Nanobody variants against a bacterial DUF433 domain-containing protein

The target is a DUF433 domain-containing protein from bacteria.

Target sequence: MVTKPVPLHLDAAGVLRVGNTLVSLDSVLAAFHDGATPEETVQQYDTISLADVYAVISYYLEHQQDIDTYLAARRTQREQLRQDIETRHPPHGIRQRLLARRKQA

Starting nanobody, numbered sequentially along the chain: QVQLVESGGGLVQAGGSLRLSCAVSGRTFRLYAMGWFRQAPGKEREFVAGIKSSGGSTYVADSAKGRFTISRDNAKNSVYLQMDSLKPEDTALYYCAATYVDIIGIFRSPEGYLYWGQGTQVTVSS

Structure prediction before any mutation:
């Protein structure tokens, strides 16, 4: 028996979007964590459907570790890019000394 | 930029075994969920097996359950597909794929993967 898929799709940049819209899963879950109801969320994002918001939140509540892993991976990739930029513009002072000590170990 | 390189394909007799390897470049391998897909001539690419980024959860297509095992080695930036009890219908081009989306409904679909290898041919003779 094939289960119905959650209304999410992955765009070319690696961002999960709700339904056939540009609204990110991150935005819907941020609203949920801020206390918004699904009804309030569709008022904020007028392109998404109420059914899709309920489906996404229901999936999140049943699979929190999976979704948290996804969100953490996105944060890690953004942090890695920031660190690569700082390597091209080296920091001064204490940070530079700590990095040098780690390389000696 | 992530690059995936499959190896280990070849010709094997029915009932035999092969181990496919996929080497993944870059320093973010531990973030990726990995999948193996296969495509026979004239058919759509189909899911074979997948492994979450944590390595604790694996998924195998019904056609391969009990015969194929997926594993990963984060120290070697590699994922493996052990294929046992091979059948002629397993003949296909096998692709390794990577995503950081661990959602099962997306995880089994080619559209849920961001990076793909070029494939390694597996041919099972009767």
């Amino acid at each position: 028996m094939v289960t119905k898929p959650v209304p999410l799709h992955l765009d070319a940049a690696g961002v999960l979007r709700v339904g056939n819209t540009l609204v990110s899963l991150d935005s819907v879950l941020a609203a949920f964590h801020d206390g918004a109801t699904p009804e309030e969320t569709v008022q904020q994002y007028d392109t998404i459907s109420l059914a899709d918001v309920y489906a996404v939140i229901s999936y999140y509540l049943e699979h929190q570790q999976d979704i948290d892993t996804y969100l953490a991976a996105r944060r890690t990739q953004r942090e890695q890019l920031r660190q690569d930029i700082e390597t091209r513009h080296p920091p001064h002072g204490i940070r530079q000394r700590l990095l040098a000590r780690r390389k000696q170990a | 930029q992530v690059q995936l390189v499959e190896s280990g394909g070849g010709l094997v007799q029915a009932g035999g075994s092969l181990r496919l390897s996929c080497a993944v470049s870059g320093r973010t391998f531990r973030l990726y969920a990995m999948g193996w897909f296969r495509q026979a001539p004239g058919k759509e690419r189909e899911f074979v097996a997948g492994i979450k980024s944590s390595g604790g959860s694996t998924y195998v297509a019904d056609s391969a359950k009990g015969r194929f095992t997926i594993s990963r080695d984060n120290a070697k930036n590699s994922v493996y597909l052990q294929m046992d009890s091979l059948k002629p219908e397993d003949t296909a081009l096998y692709y390794c794929a990577a995503t950081y989306v661990d959602i099962i409904g997306i995880f089994r679909s080619p559209e849920g993967y961001l990076y793909w290898g070029q494939g390694t041919q597996v041919t099972v003779s009767s």

All structures here are computed models, and every binding outcome is a prediction drawn from them rather than a measurement.

1. V101D + L114I ranks far below the starting design. In the nanobody's CDR3, Val101 rests against the target's Leu10, Leu16 and Tyr70, and Leu114 against Leu10 and Gly14. The variant has no reliable docked structure. Burying a carboxylate among nonpolar side chains is the likelier cost, though the two substitutions are not separated.

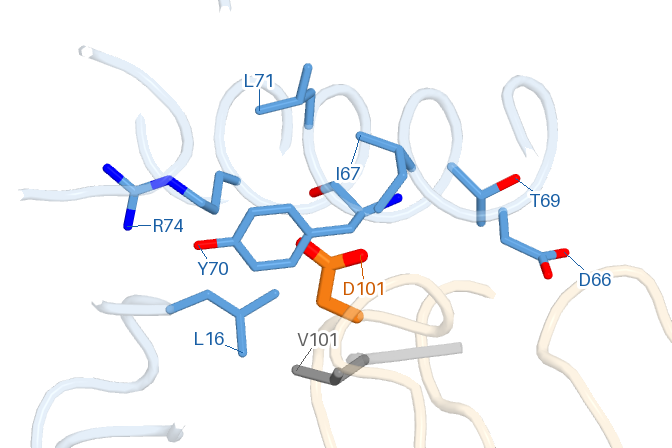
V101D laid onto the earlier pose near target Leu16, Tyr70 and Arg74, with the old side chain gray, the new one orange and target residues blue. Dashes in these pictures mark polar contacts in a single prediction; only those that persist from model to model count as bonds in the text.

2. L31H + Y113S is disfavored by the calculation. Leu31 in CDR1 lies against target Thr76, while Tyr113 in CDR3 only grazes target Leu10. Both replacements are more polar and may give up useful packing, but the modeled complex is too uncertain to show it.

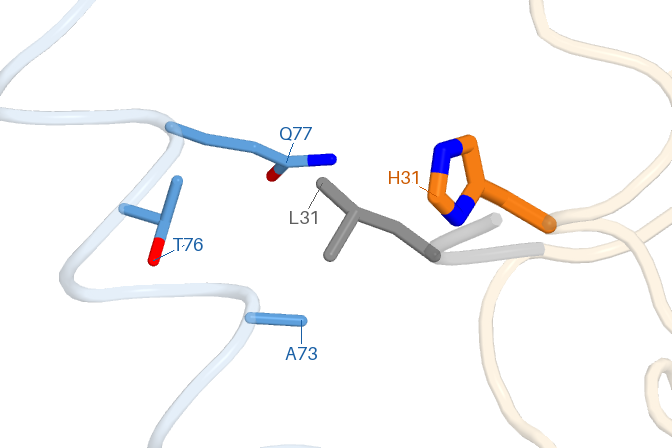
L31H with target Ala73, Thr76 and Gln77.

3. L114V alone scores below the starting design. Valine is a carbon shorter than leucine and may reach target Leu10 and Gly14 less well in this setting, although no dependable binding mode emerges to confirm that.

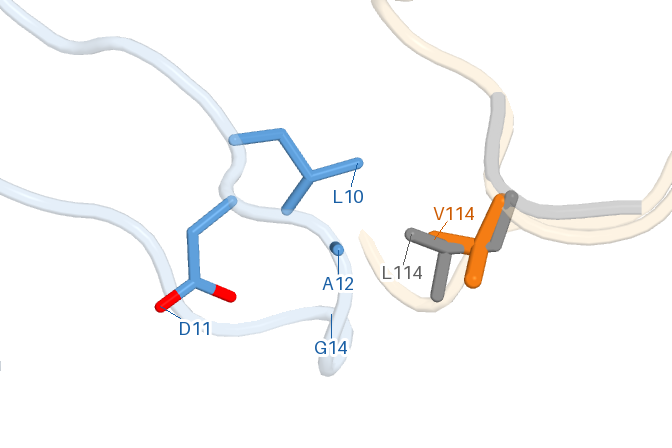
L114V with target Leu10, Asp11, Ala12 and Gly14.

4. Y100L + V101Y + I106L ranks worse. Tyr100 in CDR3 spans the target's Gly14, Tyr70, Ala73, Arg74 and Gln77, hydrogen bonding to the Gly14 backbone and to Gln77, whereas Ile106 only brushes target Leu8 and Leu16. The variant removes those hydrogen-bonding options and puts a large ring in place of compact Val101. Its placement is uncertain, and no single substitution can be blamed.

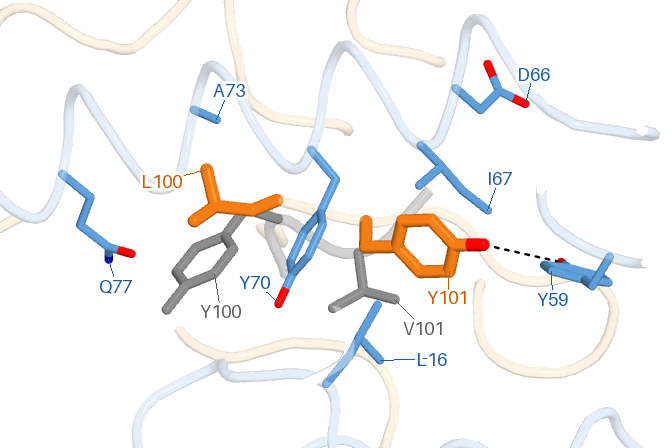
Y100L and V101Y with target Leu16, Tyr59, Ile67, Tyr70 and Gln77.

5. Y32L + S53N + I106T is predicted to destabilize the complex. Tyr32 in CDR1 has no persistent target contact, Ser53 in CDR2 skims target Thr69, and Ile106 is also peripheral. These faint contacts do not explain the loss, and the variant cannot be docked with confidence.

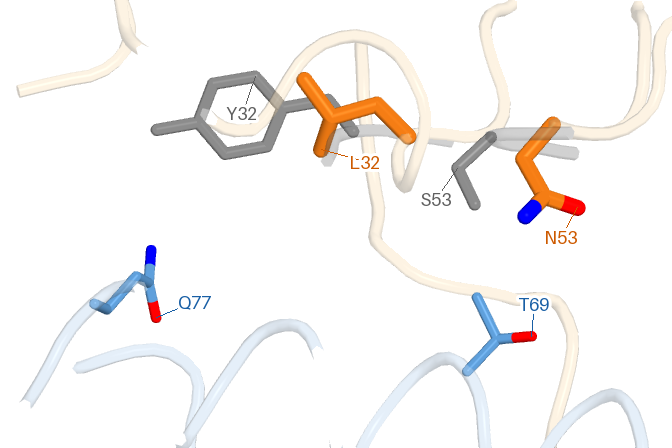
S53N and Y32L with target Thr69 and Gln77.

6. R27L + Y100L ranks far better and becomes the working design. Arg27 in CDR1 gives up its contact with target Gln80 and its salt bridge to Asp84, and Leu27 makes no lasting contact instead. Leu100 keeps nonpolar contact with target Tyr70 and Gln77 but lacks the tyrosine's hydrogen bonds. Elsewhere, the nanobody's Thr28 and Tyr32 gain hydrogen bonds to Gln80 and Gln77 respectively, Ile103 gains contact with Asp66, and Val101 loses Leu10. Smaller side chains may let CDR1 settle against the target helix, though the credit belongs to the pair.

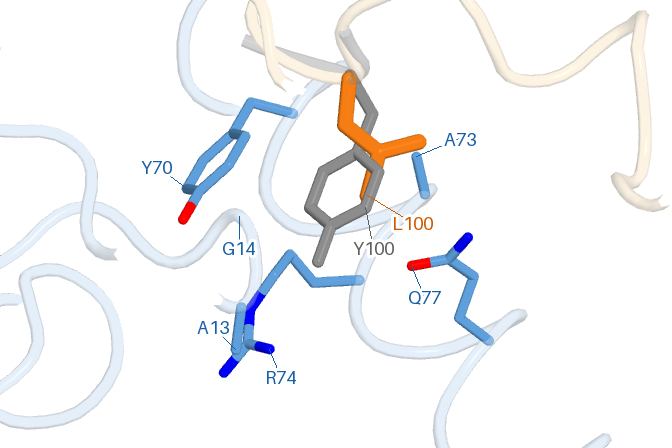
Y100L with target Gly14, Tyr70, Ala73, Arg74 and Gln77.

7. With L100Y + I103L, the variant scores far below the working design and has no trustworthy pose. Tyrosine returns where Leu100 meets target Tyr70 and Gln77, and leucine moves the branch point of Ile103, which fits against target Tyr59, Asp66 and Ile67. The result is consistent with a preference for leucine at 100, but the change of shape at 103 could also matter.

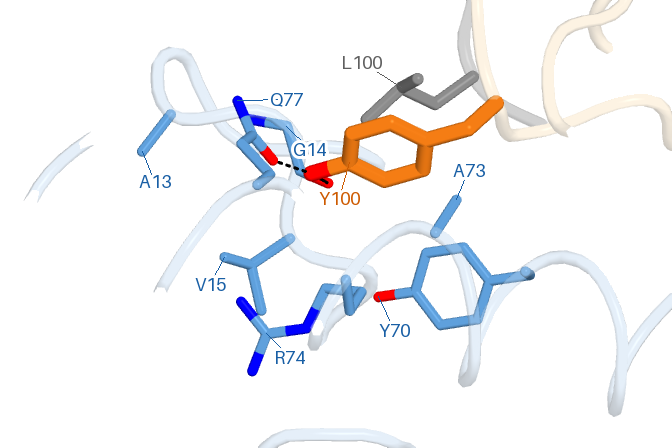
L100Y with target Gly14, Tyr70, Ala73, Arg74 and Gln77.

8. G105H + E111D + L114V is favored by the calculation, and all three substitutions are carried forward. Gly105 in CDR3 has no stable contact, whereas His105 lies against target Tyr59 and hydrogen bonds to it. Asp111, like the glutamate, only grazes target Leu10. Position 114 shifts from the target's Ala12, Ala13 and Gly14 to Leu10 and Gly14, and Leu100 gains contact with Arg74. The histidine is a plausible source of the gain but is not isolated. L114V ranks worse alone in variant 3, so either its effect depends on context or its partners outweigh it.

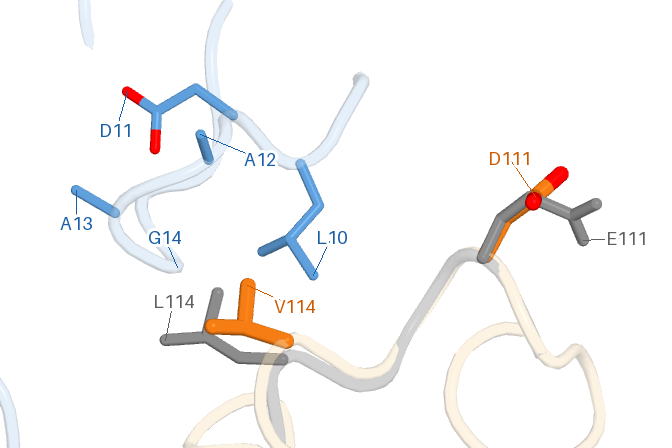
L114V and E111D with the target segment from Leu10 to Gly14.

9. Y113H ranks about level with the working design and is not kept. Both rings make only glancing contact with target Leu10, so this edge position seems to accept a smaller, more polar aromatic.

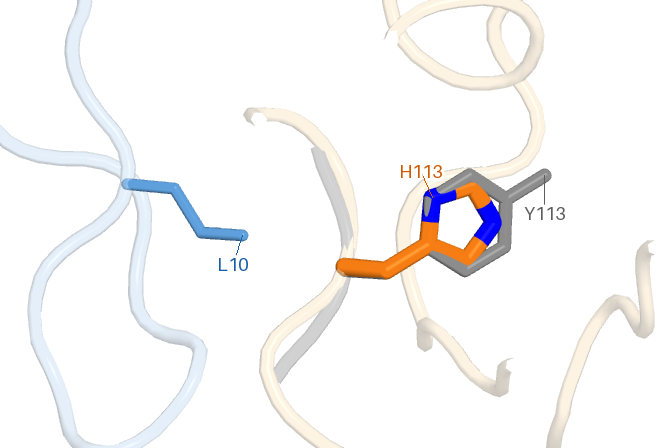
Y113H with target Leu10.

10. D111F scores below the working design. Phenylalanine makes no more contact with target Leu10 than aspartate does, and the nanobody's Val114 loses its hold on that leucine. The ring may disturb the loop while burying little of itself against the target.

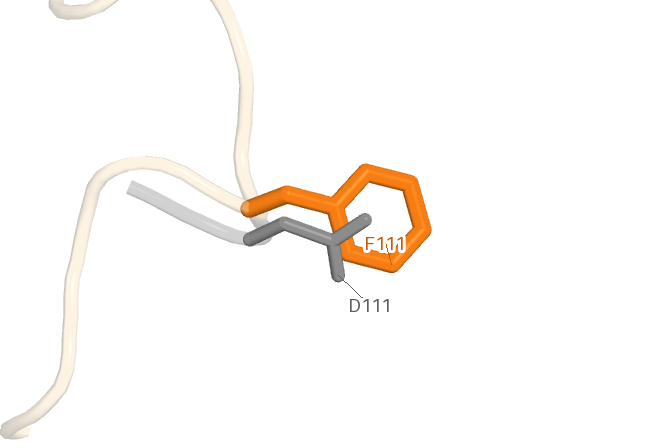
D111F, with no target residue near enough to be drawn.

11. The calculation strongly disfavors L31I + Y113R, and the nanobody docks in a different orientation. Leu31 sits on target Ala73 and Thr76, but Ile31 lands on Leu16 and Tyr59. Arg113 leaves the vicinity of Leu10 for Gln65 and Thr69. These contacts reflect wholesale relocation and do not reveal whether the altered branching or the added charge is responsible.

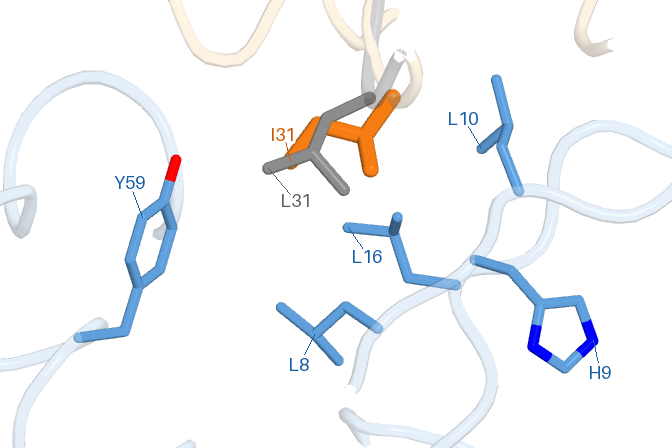
L31I with target Leu10, Leu16 and Tyr59, the old binder laid onto the new pose.

12. L31Y + D102S + Y113F ranks far worse. Tyr31 keeps target Ala73 but loses Thr76. In CDR3, Ser102 rests on target Asp66, which Asp102 only skims, and Phe113 remains marginal. The nanobody's Lys52, Leu100 and Ile103 add packing against Asp66, Ala73 and Leu16 respectively. However, the Thr28 hydrogen bond to Gln80 disappears, along with the Leu100 contact with Arg74 and the Val114 contact with Leu10. A bulky ring at 31 may unseat CDR1, although that is not tested alone.

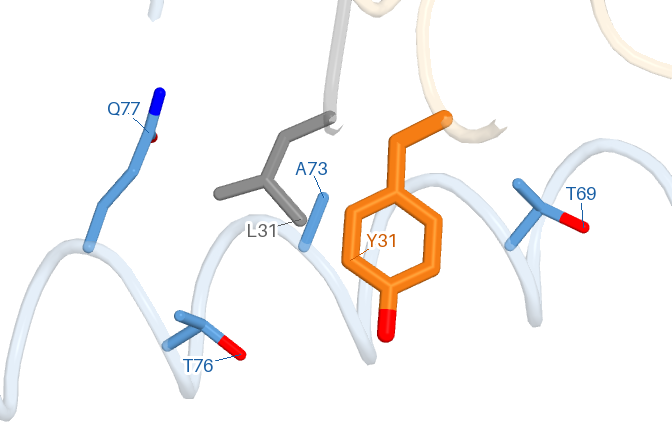
L31Y with target Thr69, Ala73, Thr76 and Gln77.

13. T28K + K52Q + H105R is predicted to destabilize the complex severely, leaving no credible docking. Each substitution replaces a polar partner of the target: Thr28 hydrogen bonds to Gln80, Lys52 in CDR2 forms a salt bridge with Asp66, and His105 hydrogen bonds to Tyr59. Glutamine cannot supply the charge, and long, flexible lysine and arginine may miss the geometry of the shorter residues. Their individual costs are unknown.

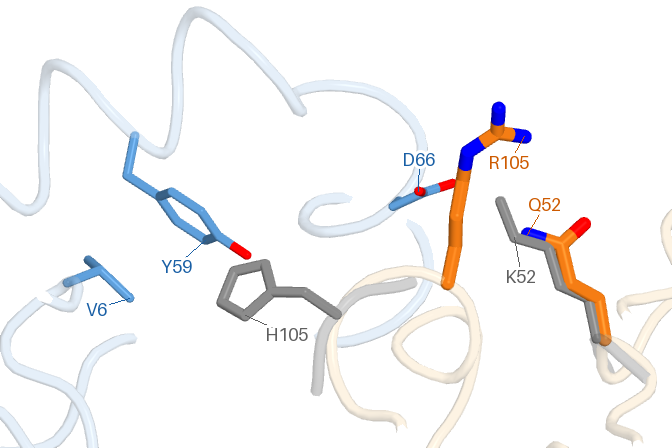
H105R and K52Q laid onto the earlier pose, with target Val6, Tyr59 and Asp66.

14. L100W + D102G + R108Q scores far lower, with a shifted pose. Trp100 extends beyond leucine's contacts with target Tyr70 and Arg74 to Gly14, Ala73 and Gln77, and hydrogen bonds to the Gly14 backbone much as the original tyrosine does. Gly102 hardly meets the target, and position 108 has no regular contact before or after. The nanobody's Ser54 gains a hydrogen bond to Gln65, Val101 reaches Leu10 and His105 reaches Pro5. Meanwhile, CDR1 loses its hydrogen bonds to Gln77 and Gln80 and its contact with Thr76. The large ring may win local contacts at the expense of the neighboring loop.

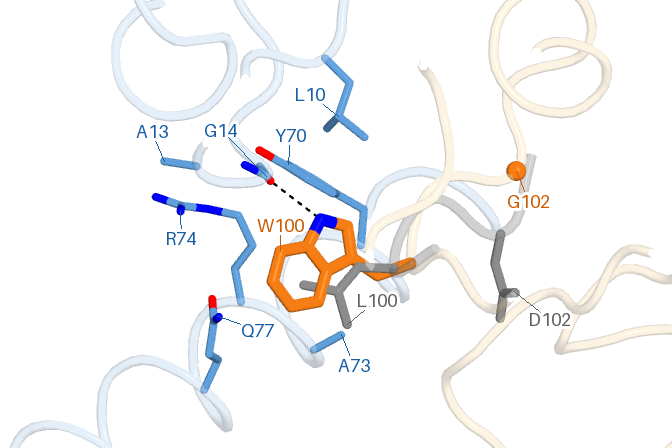
L100W and D102G with target Gly14, Tyr70, Ala73, Arg74 and Gln77.

15. Y32M + V101Y + I103Y is heavily disfavored and adopts another binding mode. Met32 lacks the hydroxyl that bonds to target Gln77 and ends up grazing Leu10. Val101 normally meets target Leu16 and Tyr70, and Ile103 meets Asp66 and Ile67. Both new tyrosines instead lie on target Thr3, Lys4 and Pro5, hydrogen bonding to the Lys4 backbone. The original site may be too tight for these rings.

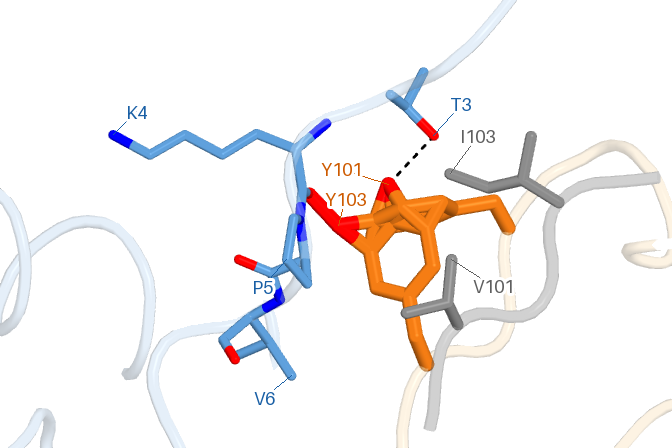
I103Y and V101Y with target Thr3, Lys4, Pro5 and Val6, the old binder laid onto the new pose.

16. L100F by itself ranks far worse. Phe100 keeps target Tyr70 and touches Ala73 and Gln77, but loses Arg74, while the nanobody's Val114 loses Leu10. Since both residues are hydrophobic, shape is the likely issue: a flat, rigid ring seems to fit less well than branched leucine. This isolated result supports the same reading of tyrosine and tryptophan here.

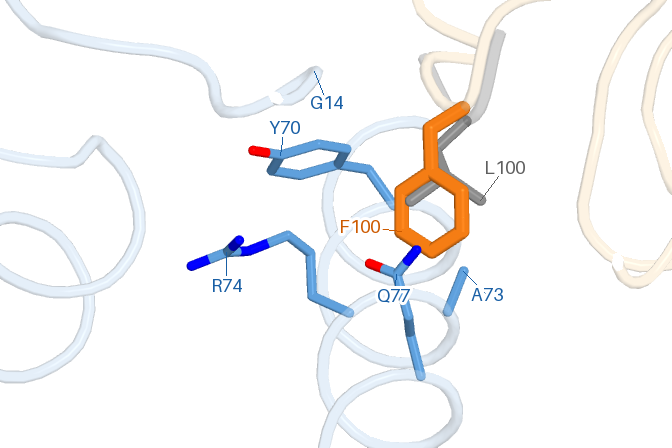
L100F with target Gly14, Tyr70, Ala73, Arg74 and Gln77.

17. I104P is predicted to stabilize the complex and joins the working design. Ile104 in CDR3 has no consistent target contact, and Pro104 only brushes target Asp66, but nearby Asp102 now settles against target Thr69. Proline restricts the backbone, so the benefit plausibly comes from holding the loop in a suitable shape.

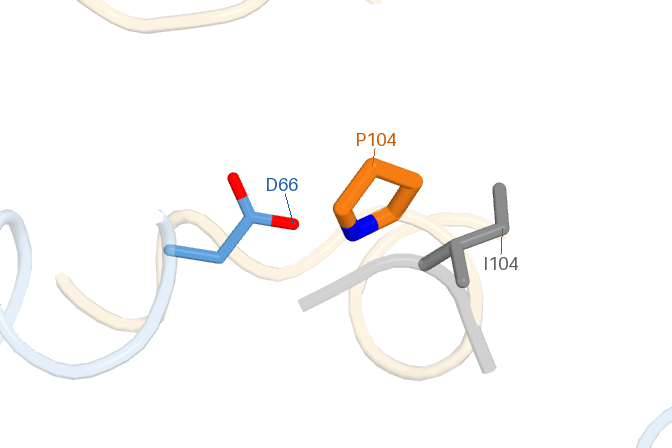
I104P with target Asp66.

18. D102G + V114L scores below the working design. Gly102 loses the contact with target Thr69, and Leu114 trades target Leu10 for Ala12 and Ala13 while keeping Gly14. The nanobody's Ile103 gains contact with Tyr59, but His105 loses both its packing and its hydrogen bond there. A flexible glycine could loosen the loop, or the longer leucine could displace it.

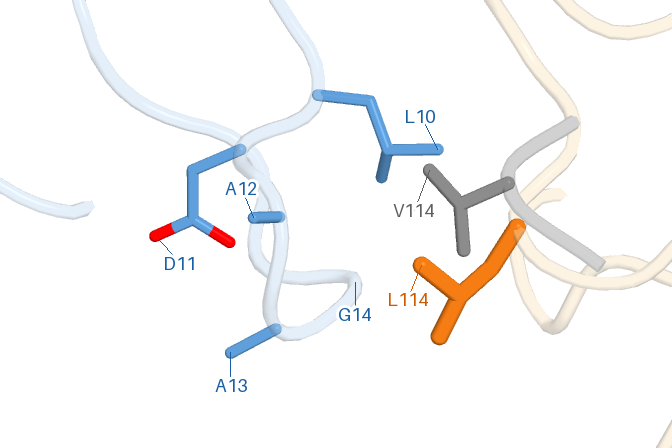
V114L with the target segment from Leu10 to Gly14.

19. T28N + L31M ranks far worse. Asn28, though polar, does not keep the threonine's hydrogen bond to target Gln80. Met31 retains target Ala73 and Thr76 and adds Gln77, and the nanobody's Val114 picks up Ala12. The lost hydrogen bond is a possible cause, as is methionine's greater flexibility, and the added contacts do not compensate.

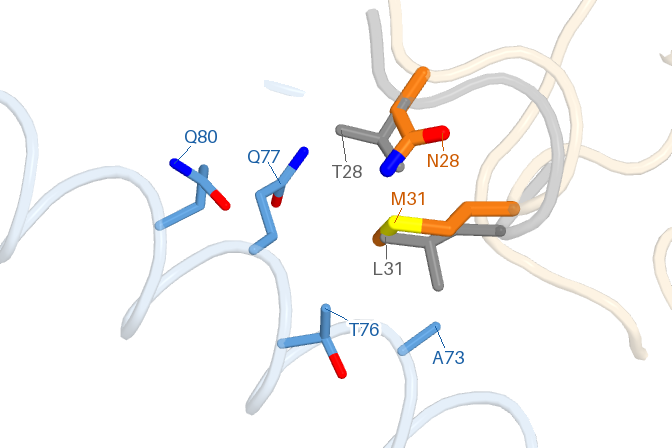
L31M and T28N with target Ala73, Thr76, Gln77 and Gln80.

The best design overall is variant 17, which carries R27L + Y100L + I104P + G105H + E111D + L114V. It ranks far above the starting nanobody, and its predicted interface is confident.

Final sequence: QVQLVESGGGLVQAGGSLRLSCAVSGLTFRLYAMGWFRQAPGKEREFVAGIKSSGGSTYVADSAKGRFTISRDNAKNSVYLQMDSLKPEDTALYYCAATLVDIPHIFRSPDGYVYWGQGTQVTVSS

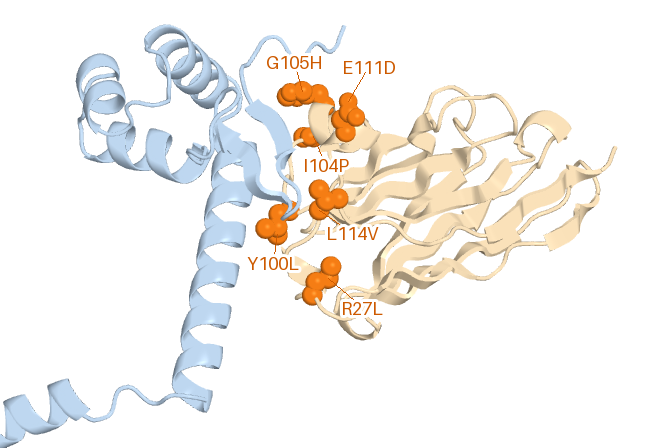
The whole final complex, with the target pale blue, the nanobody pale orange and side chains that differ from the start shown as orange spheres.

For this target, the predictions favor compact aliphatic side chains at the center of CDR3. Leu100 fits against the target's helical Tyr70, Arg74 and Gln77, Val101 against Leu16 and Tyr70, and Ile103 against Asp66 and Ile67. Val114 covers target Leu10 and Gly14, though valine there appears only among the favored designs once other substitutions accompany it. Proline at 104 is favored on its own, probably for loop shape, and Asp102 beside it rests on target Thr69.

Around this core, the favored models use well-placed polar groups: nanobody Thr28 with target Gln80, Tyr32 with Gln77, Lys52 with Asp66, and His105 with Tyr59. Leu31 supplies nonpolar contact with target Ala73 and Thr76. Every variant replacing one of these residues ranks lower, but always with other substitutions present, so their separate contributions remain inferred.

The calculations argue most directly against phenylalanine at 100 and at the peripheral position 111. Combined substitutions also caution against other aromatics at 100, large rings at 31, 101 or 103, a charge at 101, and glycine at 102. Position 113 tolerates histidine without gain. A side chain that touches more of the target is not necessarily favored, especially when the CDR1 hydrogen bonds to Gln77 and Gln80 are lost along the way.